# Mutating a helical minibinder against dihydrodipicolinate reductase

The target is dihydrodipicolinate reductase from Nitratireductor sp., possibly a single domain of it: MWIIRVLTFWLLGTSSLMAAALSEPEMRTVLSGNSIISPDFGCVYYDPSGKSVSVIRSGEKFDGRWIIKDGLYYSNGQCGLTGCTLDGEWPSFTFNRTDGGYTQPVIVIKGNYCEKDGIVS

The starting binder has 67 residues: SKEEEIKEILEDLANTAKQIDYFIRKYRETKKNGKGAEAEKDLKFYKNKIIQAAEFYILLQKDLEAV

Here is the predicted structure of the unmutated complex.
Amino acid sequence: MWIIRVLTFWLLGTSSLMAAALSEPEMRTVLSGNSIISPDFGCVYYDPSGKSVSVIRSGEKFDGRWIIKDGLYYSNGQCGLTGCTLDGEWPSFTFNRTDGGYTQPVIVIKGNYCEKDGIVS
Amino acid sequence: SKEEEIKEILEDLANTAKQIDYFIRKYRETKKNGKGAEAEKDLKFYKNKIIQAAEFYILLQKDLEAV
């Protein structure tokens, strides 16, 4: 009986420490006006207007769009038509496709980290 | 306004198409010139980027239709 209680504590503890999916407002707070980085693709800046700028590993730069709808994240650079949840706690998060087929860990950085020449902007 | 929404969606479509075109070109270049495990990793990356952008293009088309 007490072994079951100890296991329950561990499972509950790990579940509490494992990130729950962010709500739509929490996701906007984390992303809007901020940047993400990942070794897999490079960097994305999320303009509060819903525009985005991504800089991929090769240095190529793309203007894009990000959408949060019904608690799911969409963009031209990731998550496609299926959408993602955003899980984790500042500054370490993971985009998880709702179909279970893709996981993308990211680090969030305040402001526009992606612009090489942010002084010019 | 509906006119401004349409213009923004059309701009988003154009930018997404540029991204698709870029990664198609990178895929083709790497297929032709690339060798070994590094090239195989790059091909998977470009293919995934093409697919994700194409899916988002479809989402934007649905948004345009709904305006």

The site consists of strands and adjoining loops. Binder helix 1 faces target Lys51, Arg65, Ile56 and Phe62, while helix 2 covers target Phe41, Ile67 and the stretch from Tyr74 to Leu81. Structures and effects on binding are a model's predictions, presumably reasonable but not measured. Each round mutates the template, the best binder so far.

## Round 1

With p.Glu11Trp, the design ranks lower. Binder Glu11 in helix 1 forms a salt bridge with target Lys51, whereas uncharged tryptophan only grazes it. Binder Gln52 also loses its hydrogen bond to the backbone of target Gln78, so the cost may not be purely local.

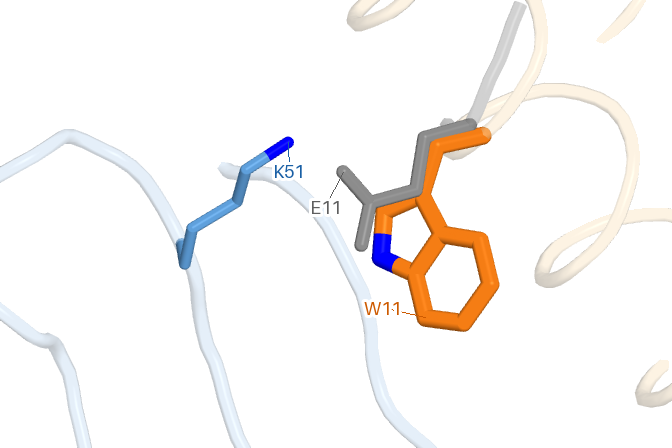
The p.Glu11Trp mutation beside target Lys51, with the old side chain gray, the new one orange and target residues blue. Throughout, dashed lines are the polar contacts of just the one model drawn; only those that persist from model to model count as bonds in the text.

## Round 2

The combination p.Asp12Glu + p.Gln19Ser + p.Lys49Gln + p.Phe56His ranks far lower, with no reliable placement on the target. In the template, binder Asp12 pairs with target Lys51 and Arg65, and binder Phe56 lies against target Arg65, Ile67, Tyr74, Ser75 and Asn76. Polar histidine may suit that surface poorly, but no mutation is isolated.

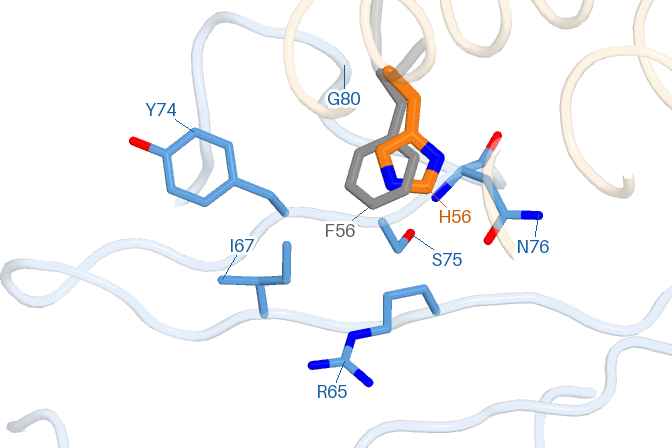
The p.Phe56His mutation overlaid on the template's pose, near target Arg65, Ile67 and Tyr74.

## Round 3

By the model, p.Glu11Asp + p.Gln19Lys + p.Glu55Thr + p.Leu59His is much less likely to bind. Its position is uncertain. In helix 2 of the template, Glu55 hydrogen-bonds to the backbone of target Leu81, and Leu59 rests on target Tyr74 and Leu81. Threonine may lack the reach, and histidine the nonpolar character, to replace them.

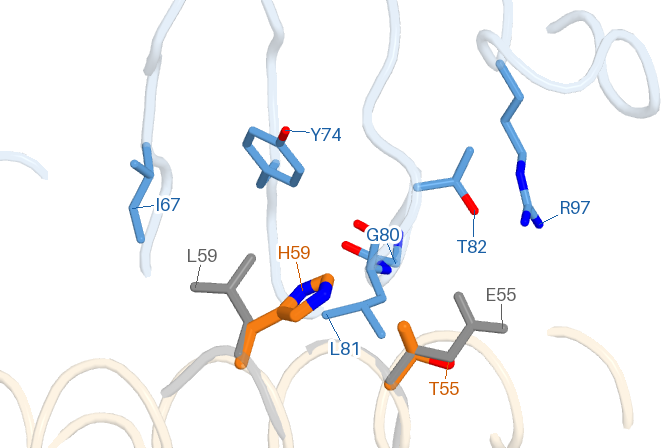
The p.Glu55Thr + p.Leu59His mutations on the template's pose, near target Tyr74, Gly80 and Leu81.

## Round 4

The variant p.Tyr22His + p.Phe23Gln + p.Phe45Tyr + p.Gln52Asn ranks much lower. Binder Tyr22 and Phe23 both cover target Ile56 and Phe62; afterwards His22 touches only Phe62, and Gln23 makes no stable contact. Binder Tyr45 still meets target Phe41, while Asn52 trades its hydrogen bond to target Gln78 for one to Arg97. Lost hydrophobic coverage is a plausible cause.

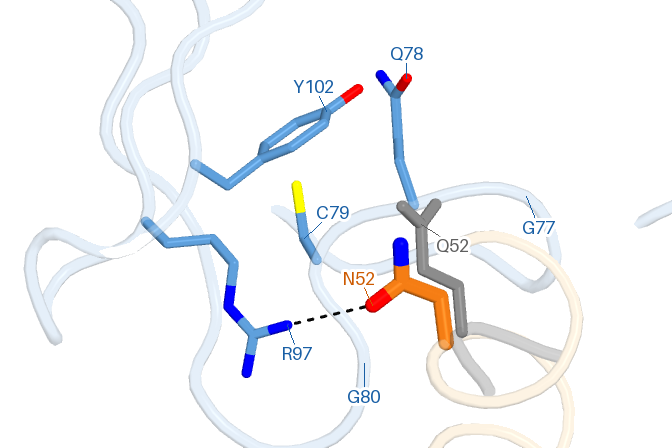
The p.Gln52Asn mutation among target Gln78, Arg97 and Tyr102.

## Round 5

Introducing p.Glu55Pro + p.Phe56Arg + p.Leu59Val drops the ranking sharply, and no dependable complex emerges. Proline tends to disrupt helices, arginine brings positive charge toward target Arg65, and valine has less reach toward target Tyr74 and Leu81. Any of these could contribute.

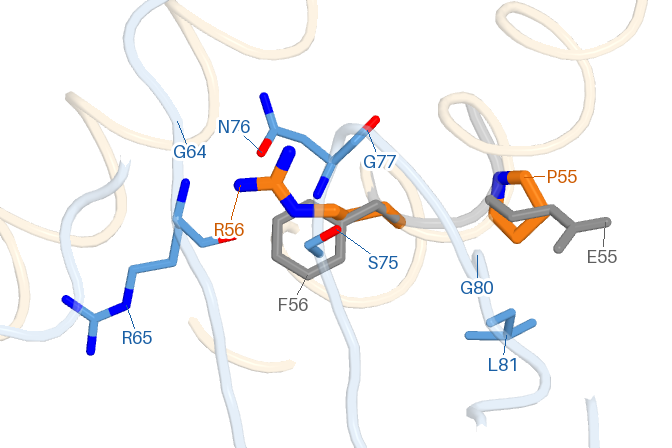
The p.Phe56Arg + p.Glu55Pro mutations superposed on the template's pose, near target Arg65, Asn76 and Leu81.

## Round 6

On its own, p.Phe56Trp ranks far lower. The model cannot place this binder with confidence, although the side chain remains aromatic. The larger indole may not fit where phenylalanine lies between target Arg65, Ile67 and Tyr74.

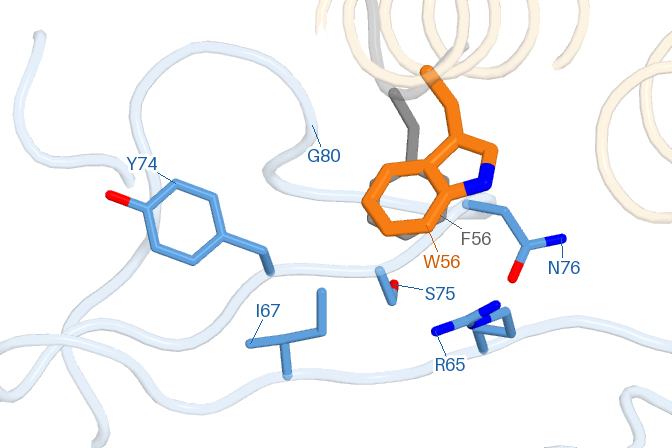
The p.Phe56Trp mutation with target Arg65, Ile67, Tyr74 and Asn76.

## Round 7

The single mutation p.Phe56Ser makes binding much less likely, by the model. Again the pose is unresolved. Small, polar serine presumably leaves the target surface around Ile67 and Tyr74 uncovered. Together with the tryptophan result, this suggests a narrow size requirement.

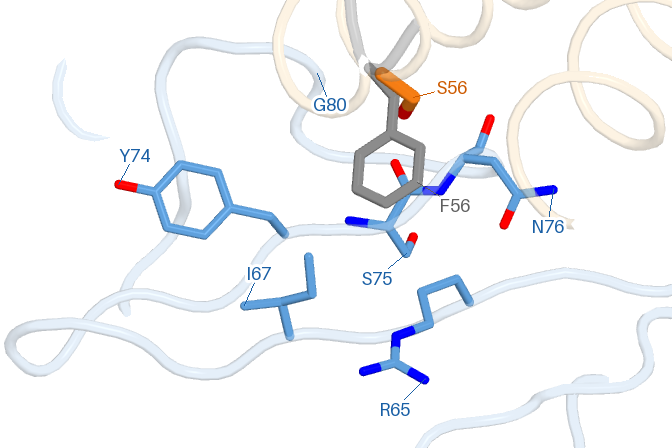
The p.Phe56Ser mutation on the template's pose, facing target Arg65, Ile67 and Tyr74.

## Round 8

A far lower ranking follows p.Glu11Asp + p.Gln19His + p.Phe56Val + p.Asp63Gln. No trustworthy pose shows the new contacts. Valine is hydrophobic but lacks the broad, flat face of binder Phe56. The other changes cloud that inference, since binder Glu11 and Gln19 originally make polar contacts with target Lys51 and Asn76, respectively.

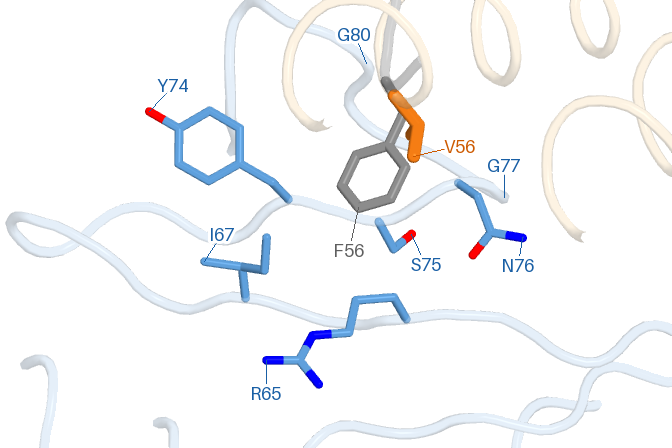
The p.Phe56Val mutation overlaid on the template's pose, near target Ile67, Tyr74 and Asn76.

## Round 9

The set p.Glu8Trp + p.Asn15Tyr + p.Lys49Asn + p.Glu55Phe ranks much lower and docks unreliably. Aromatic rings replace binder Glu8, which pairs with target Arg65, Asn15, which rests on target Asp63, and Glu55, which bonds to the target backbone. Added bulk probably cannot substitute for those polar partnerships.

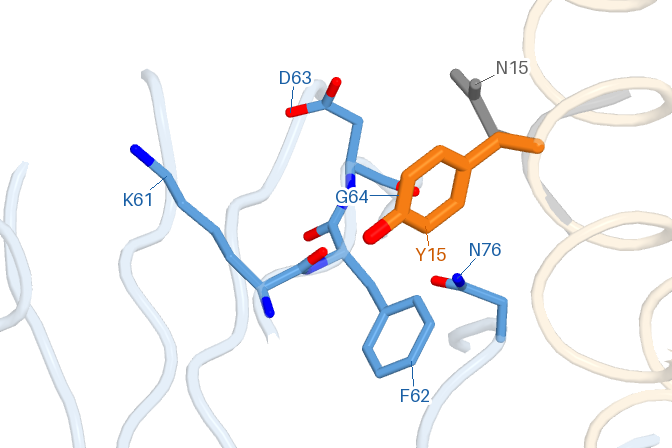
The p.Asn15Tyr mutation on the template's pose, beside target Phe62, Asp63 and Gly64.

## Round 10

With p.Gln52Leu, the design ranks higher and becomes the template. Binder Gln52 in helix 2 packs against target Gln78 and hydrogen-bonds to its backbone; leucine instead lightly brushes target Asn76 through Gly80 and Arg97. The hydrogen bond to target Asn76 also passes from binder Gln19 to Thr16.

These contacts do not clearly explain the gain. Leucine favors helices and is easier than glutamine to shield from water, which may help.

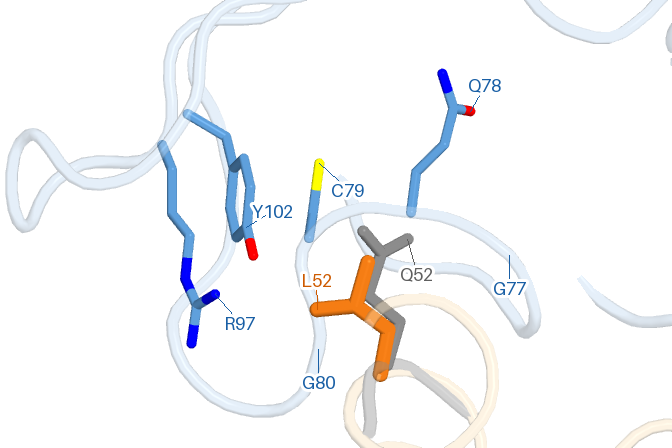
The p.Gln52Leu mutation among target Gly77, Gln78, Cys79 and Arg97.

## Round 11

Against the new template, p.Glu11Ala + p.Leu52Asn + p.Glu55Gln + p.Leu59Ala ranks far lower. The model finds no convincing pose. The mutations remove the charge facing target Lys51, make binder position 52 polar again, neutralize Glu55 and shorten the side chain covering target Tyr74 and Leu81. Their separate costs are unknown.

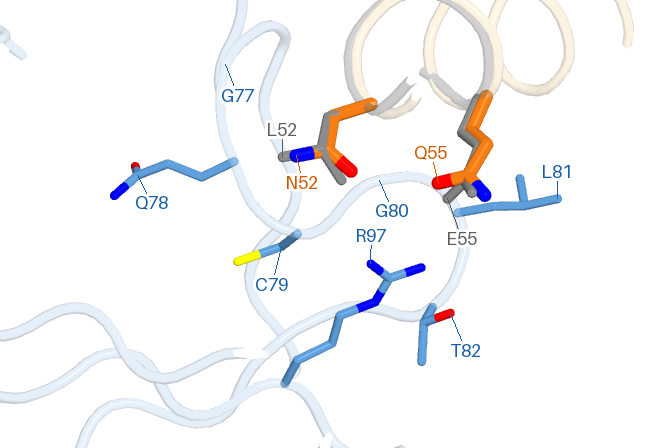
The p.Leu52Asn + p.Glu55Gln mutations on the template's pose, near target Gln78, Gly80 and Leu81.

## Round 12

The model rates p.Lys49Tyr + p.Glu55Tyr + p.Phe56Lys much less likely to bind. Its placement is uncertain. The tyrosines replace side chains that hydrogen-bond to the backbone at target Gly77 and Leu81, and lysine substitutes a flexible cation for the ring beside target Arg65. Both crowding and repulsion are possible.

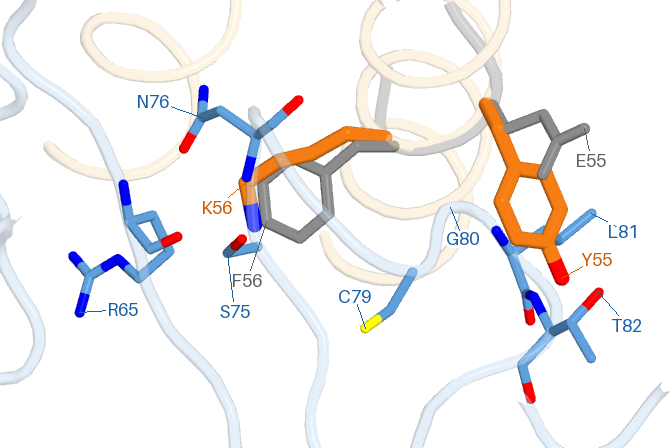
The p.Phe56Lys + p.Glu55Tyr mutations superposed on the template's pose, near target Arg65, Asn76 and Leu81.

## Round 13

The combination p.Gln19Met + p.Tyr22Trp + p.Lys35Gly + p.Asn48Arg ranks higher, and all four mutations carry forward. Binder Met19 retains glutamine's contact with target Phe62 and adds Asn76, while Trp22 covers the same target Ile56, Glu60 and Phe62 with a larger ring. Binder Arg48 reaches target Tyr102, where asparagine had no stable partner. Loop position 35 has no lasting target contact before or after.

Fuller packing plausibly outweighs the loss of binder Thr16's hydrogen bond, though no single mutation can be credited.

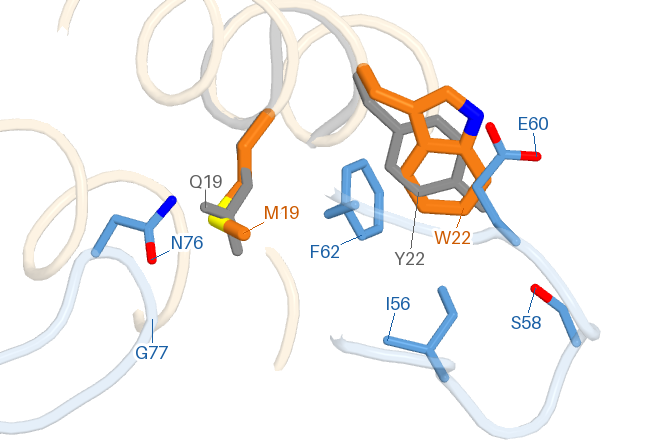
The p.Tyr22Trp + p.Gln19Met mutations with target Ile56, Glu60, Phe62 and Asn76.

## Round 14

The ranking falls steeply with p.Glu8Gln + p.Met19Arg + p.Leu52Met + p.Phe56His, and the pose is undetermined. Glutamine cannot keep the salt bridge to target Arg65, arginine brings charge to target Phe62, and methionine replaces a leucine now resting on target Gln78 and Tyr102. Histidine at binder position 56, shared with round 2, is again suspect.

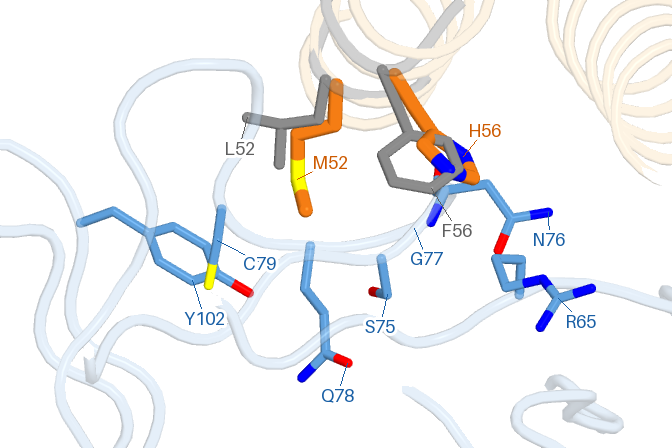
The p.Phe56His + p.Leu52Met mutations on the template's pose, near target Arg65, Asn76, Gln78 and Tyr102.

## Round 15

Predicted binding is much less likely for p.Met19Lys + p.Phe45Ala + p.Phe56Leu. The model settles on no clear complex. Lysine charges the contact with target Phe62, and alanine removes the ring against target Phe41. Leucine keeps binder position 56 hydrophobic but may miss phenylalanine's flat shape.

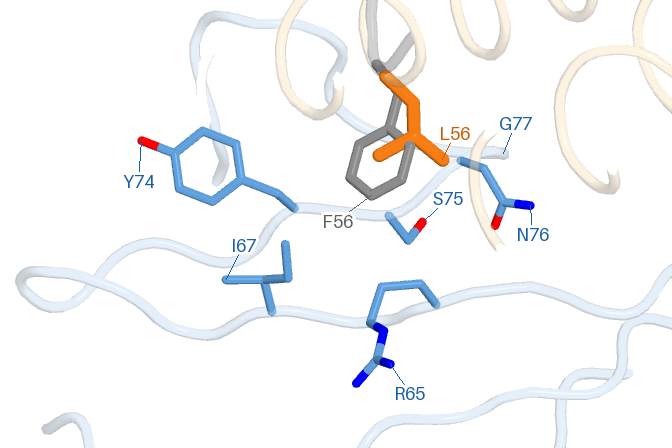
The p.Phe56Leu mutation overlaid on the template's pose, facing target Arg65, Ile67 and Tyr74.

## Round 16

The variant p.Phe23His + p.Phe45Trp + p.Arg48Ile ranks lower. Binder His23 keeps target Phe62 but loses Ile56, and Ile48 gives up arginine's contact with target Tyr102. Binder Trp45 adds target Asp40 to Phe41, and Met19 gains target Gly77, apparently without compensating. As in round 4, a more polar residue 23 covers less of the hydrophobic patch.

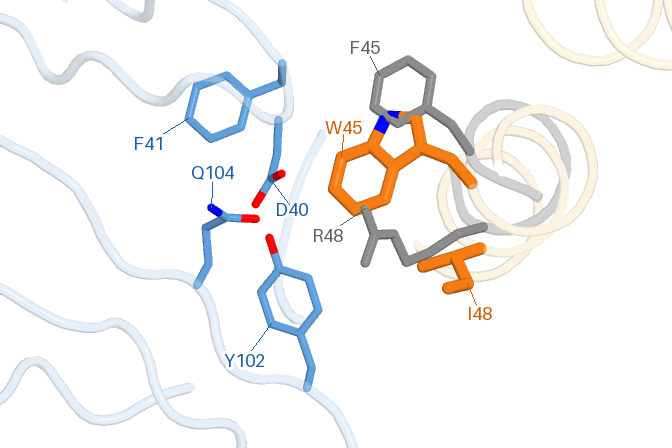
The p.Phe45Trp + p.Arg48Ile mutations with target Asp40, Phe41 and Tyr102.

## Round 17

By the model, p.Asn15Asp + p.Lys49Gln + p.Asp63Leu is more likely to bind, and it becomes the template. Binder Asp15 gains a salt bridge with target Lys51 as Glu11 loses its own, although Asp15 lies near the like charge of target Asp63. Binder Gln49 preserves the backbone hydrogen bond to target Gly77 and adds packing against Phe41. Binder Leu63, like the aspartate before it, only skims target Ile67, and binder Arg48 gains a backbone hydrogen bond to target Asp40.

The gain belongs to the set. Since p.Lys49Gln also appears in round 2, that result probably reflects its companions.

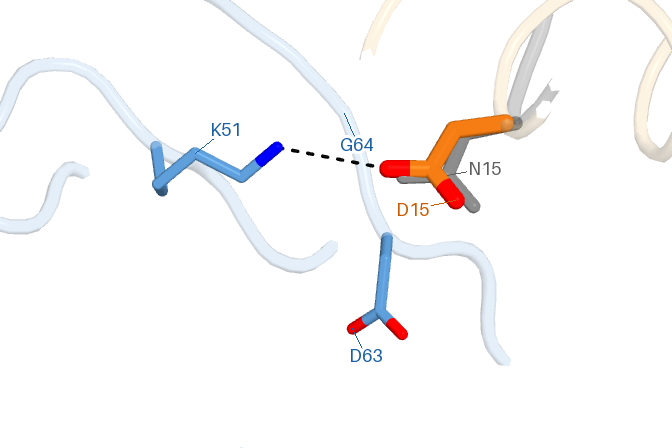
The p.Asn15Asp mutation beside target Lys51, Asp63 and Gly64.

## Round 18

With p.Phe56Tyr, the ranking is about level, and the template keeps phenylalanine. Tyrosine retains target Ile67, Tyr74, Ser75 and Asn76 but loses Arg65. Binder Asp12 and Asp15 lose their salt bridges, while Asp12 gains a backbone hydrogen bond to target Arg65, Glu8 packs against Arg65, and Met19 reaches target Gly77. A six-membered aromatic ring seems to preserve the fit, with the surrounding gains and losses balancing.

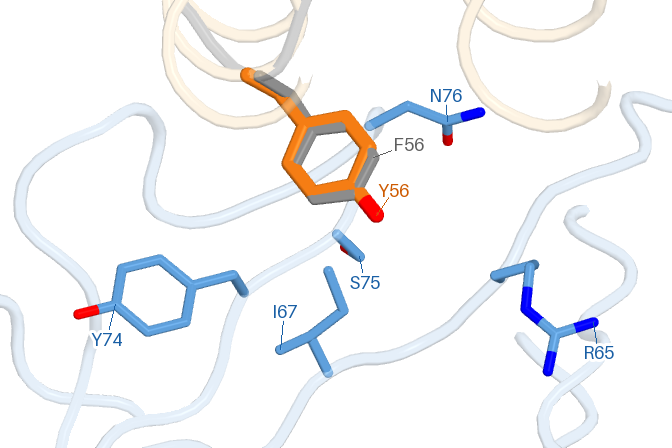
The p.Phe56Tyr mutation among target Arg65, Ile67, Tyr74 and Asn76.

## Round 19

Alone, p.Glu55Ile ranks far lower, leaving no credible pose. Binder Glu55 lies along target Gly80 and Leu81 and hydrogen-bonds to the Leu81 backbone. Isoleucine cannot make that bond, and it branches close to the helix. This isolated result suggests that replacing Glu55 also burdens the earlier combinations.

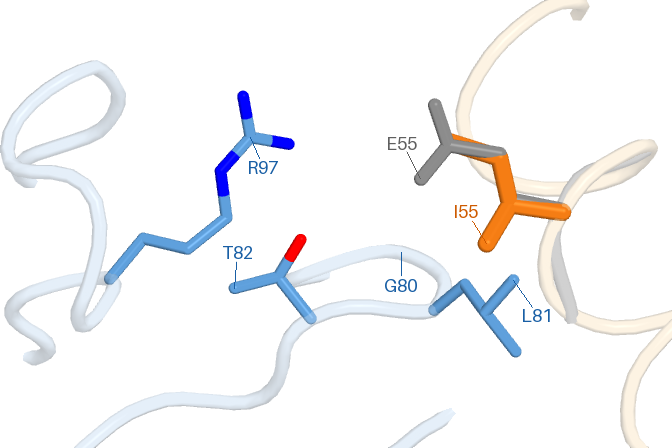
The p.Glu55Ile mutation on the template's pose, near target Gly80, Leu81 and Thr82.

## The resulting design

The best design is the template from round 17: SKEEEIKEILEDLADTAKMIDWFIRKYRETKKNGGGAEAEKDLKFYKRQIILAAEFYILLQKLLEAV

It combines the mutations of rounds 10, 13 and 17, ranks far above the start and has a confidently predicted interface.

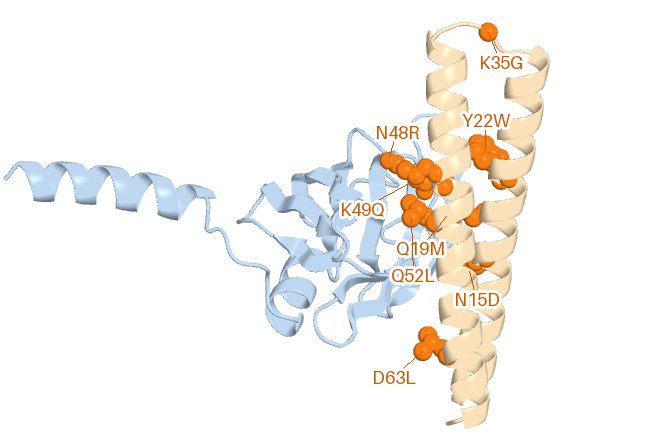
The final complex, with the target pale blue, the binder pale orange and side chains that differ from the start as orange spheres.

## What the target wants from a binder

In helix 2, the predictions favor phenylalanine or tyrosine at position 56 against target Ile67 and Tyr74, and glutamate at 55 for the backbone of target Leu81. Leucine is favored at 52, finally resting on target Cys79 and Tyr102. Evidence from combinations also supports Leu59 over target Leu81, Phe45 and Gln49 near target Phe41, and Arg48 reaching target Asp40.

In helix 1, they favor Met19, Trp22 and Phe23 over the target patch formed by Ile56 and Phe62, with acidic residues at 8, 12 and 15 facing target Arg65 and Lys51. These preferences likewise rest on grouped mutations.

The predictions argue against much larger or smaller side chains at binder position 56, loss of the hydrogen bond at 55, tryptophan at 11, and polar replacements at 23 and 59.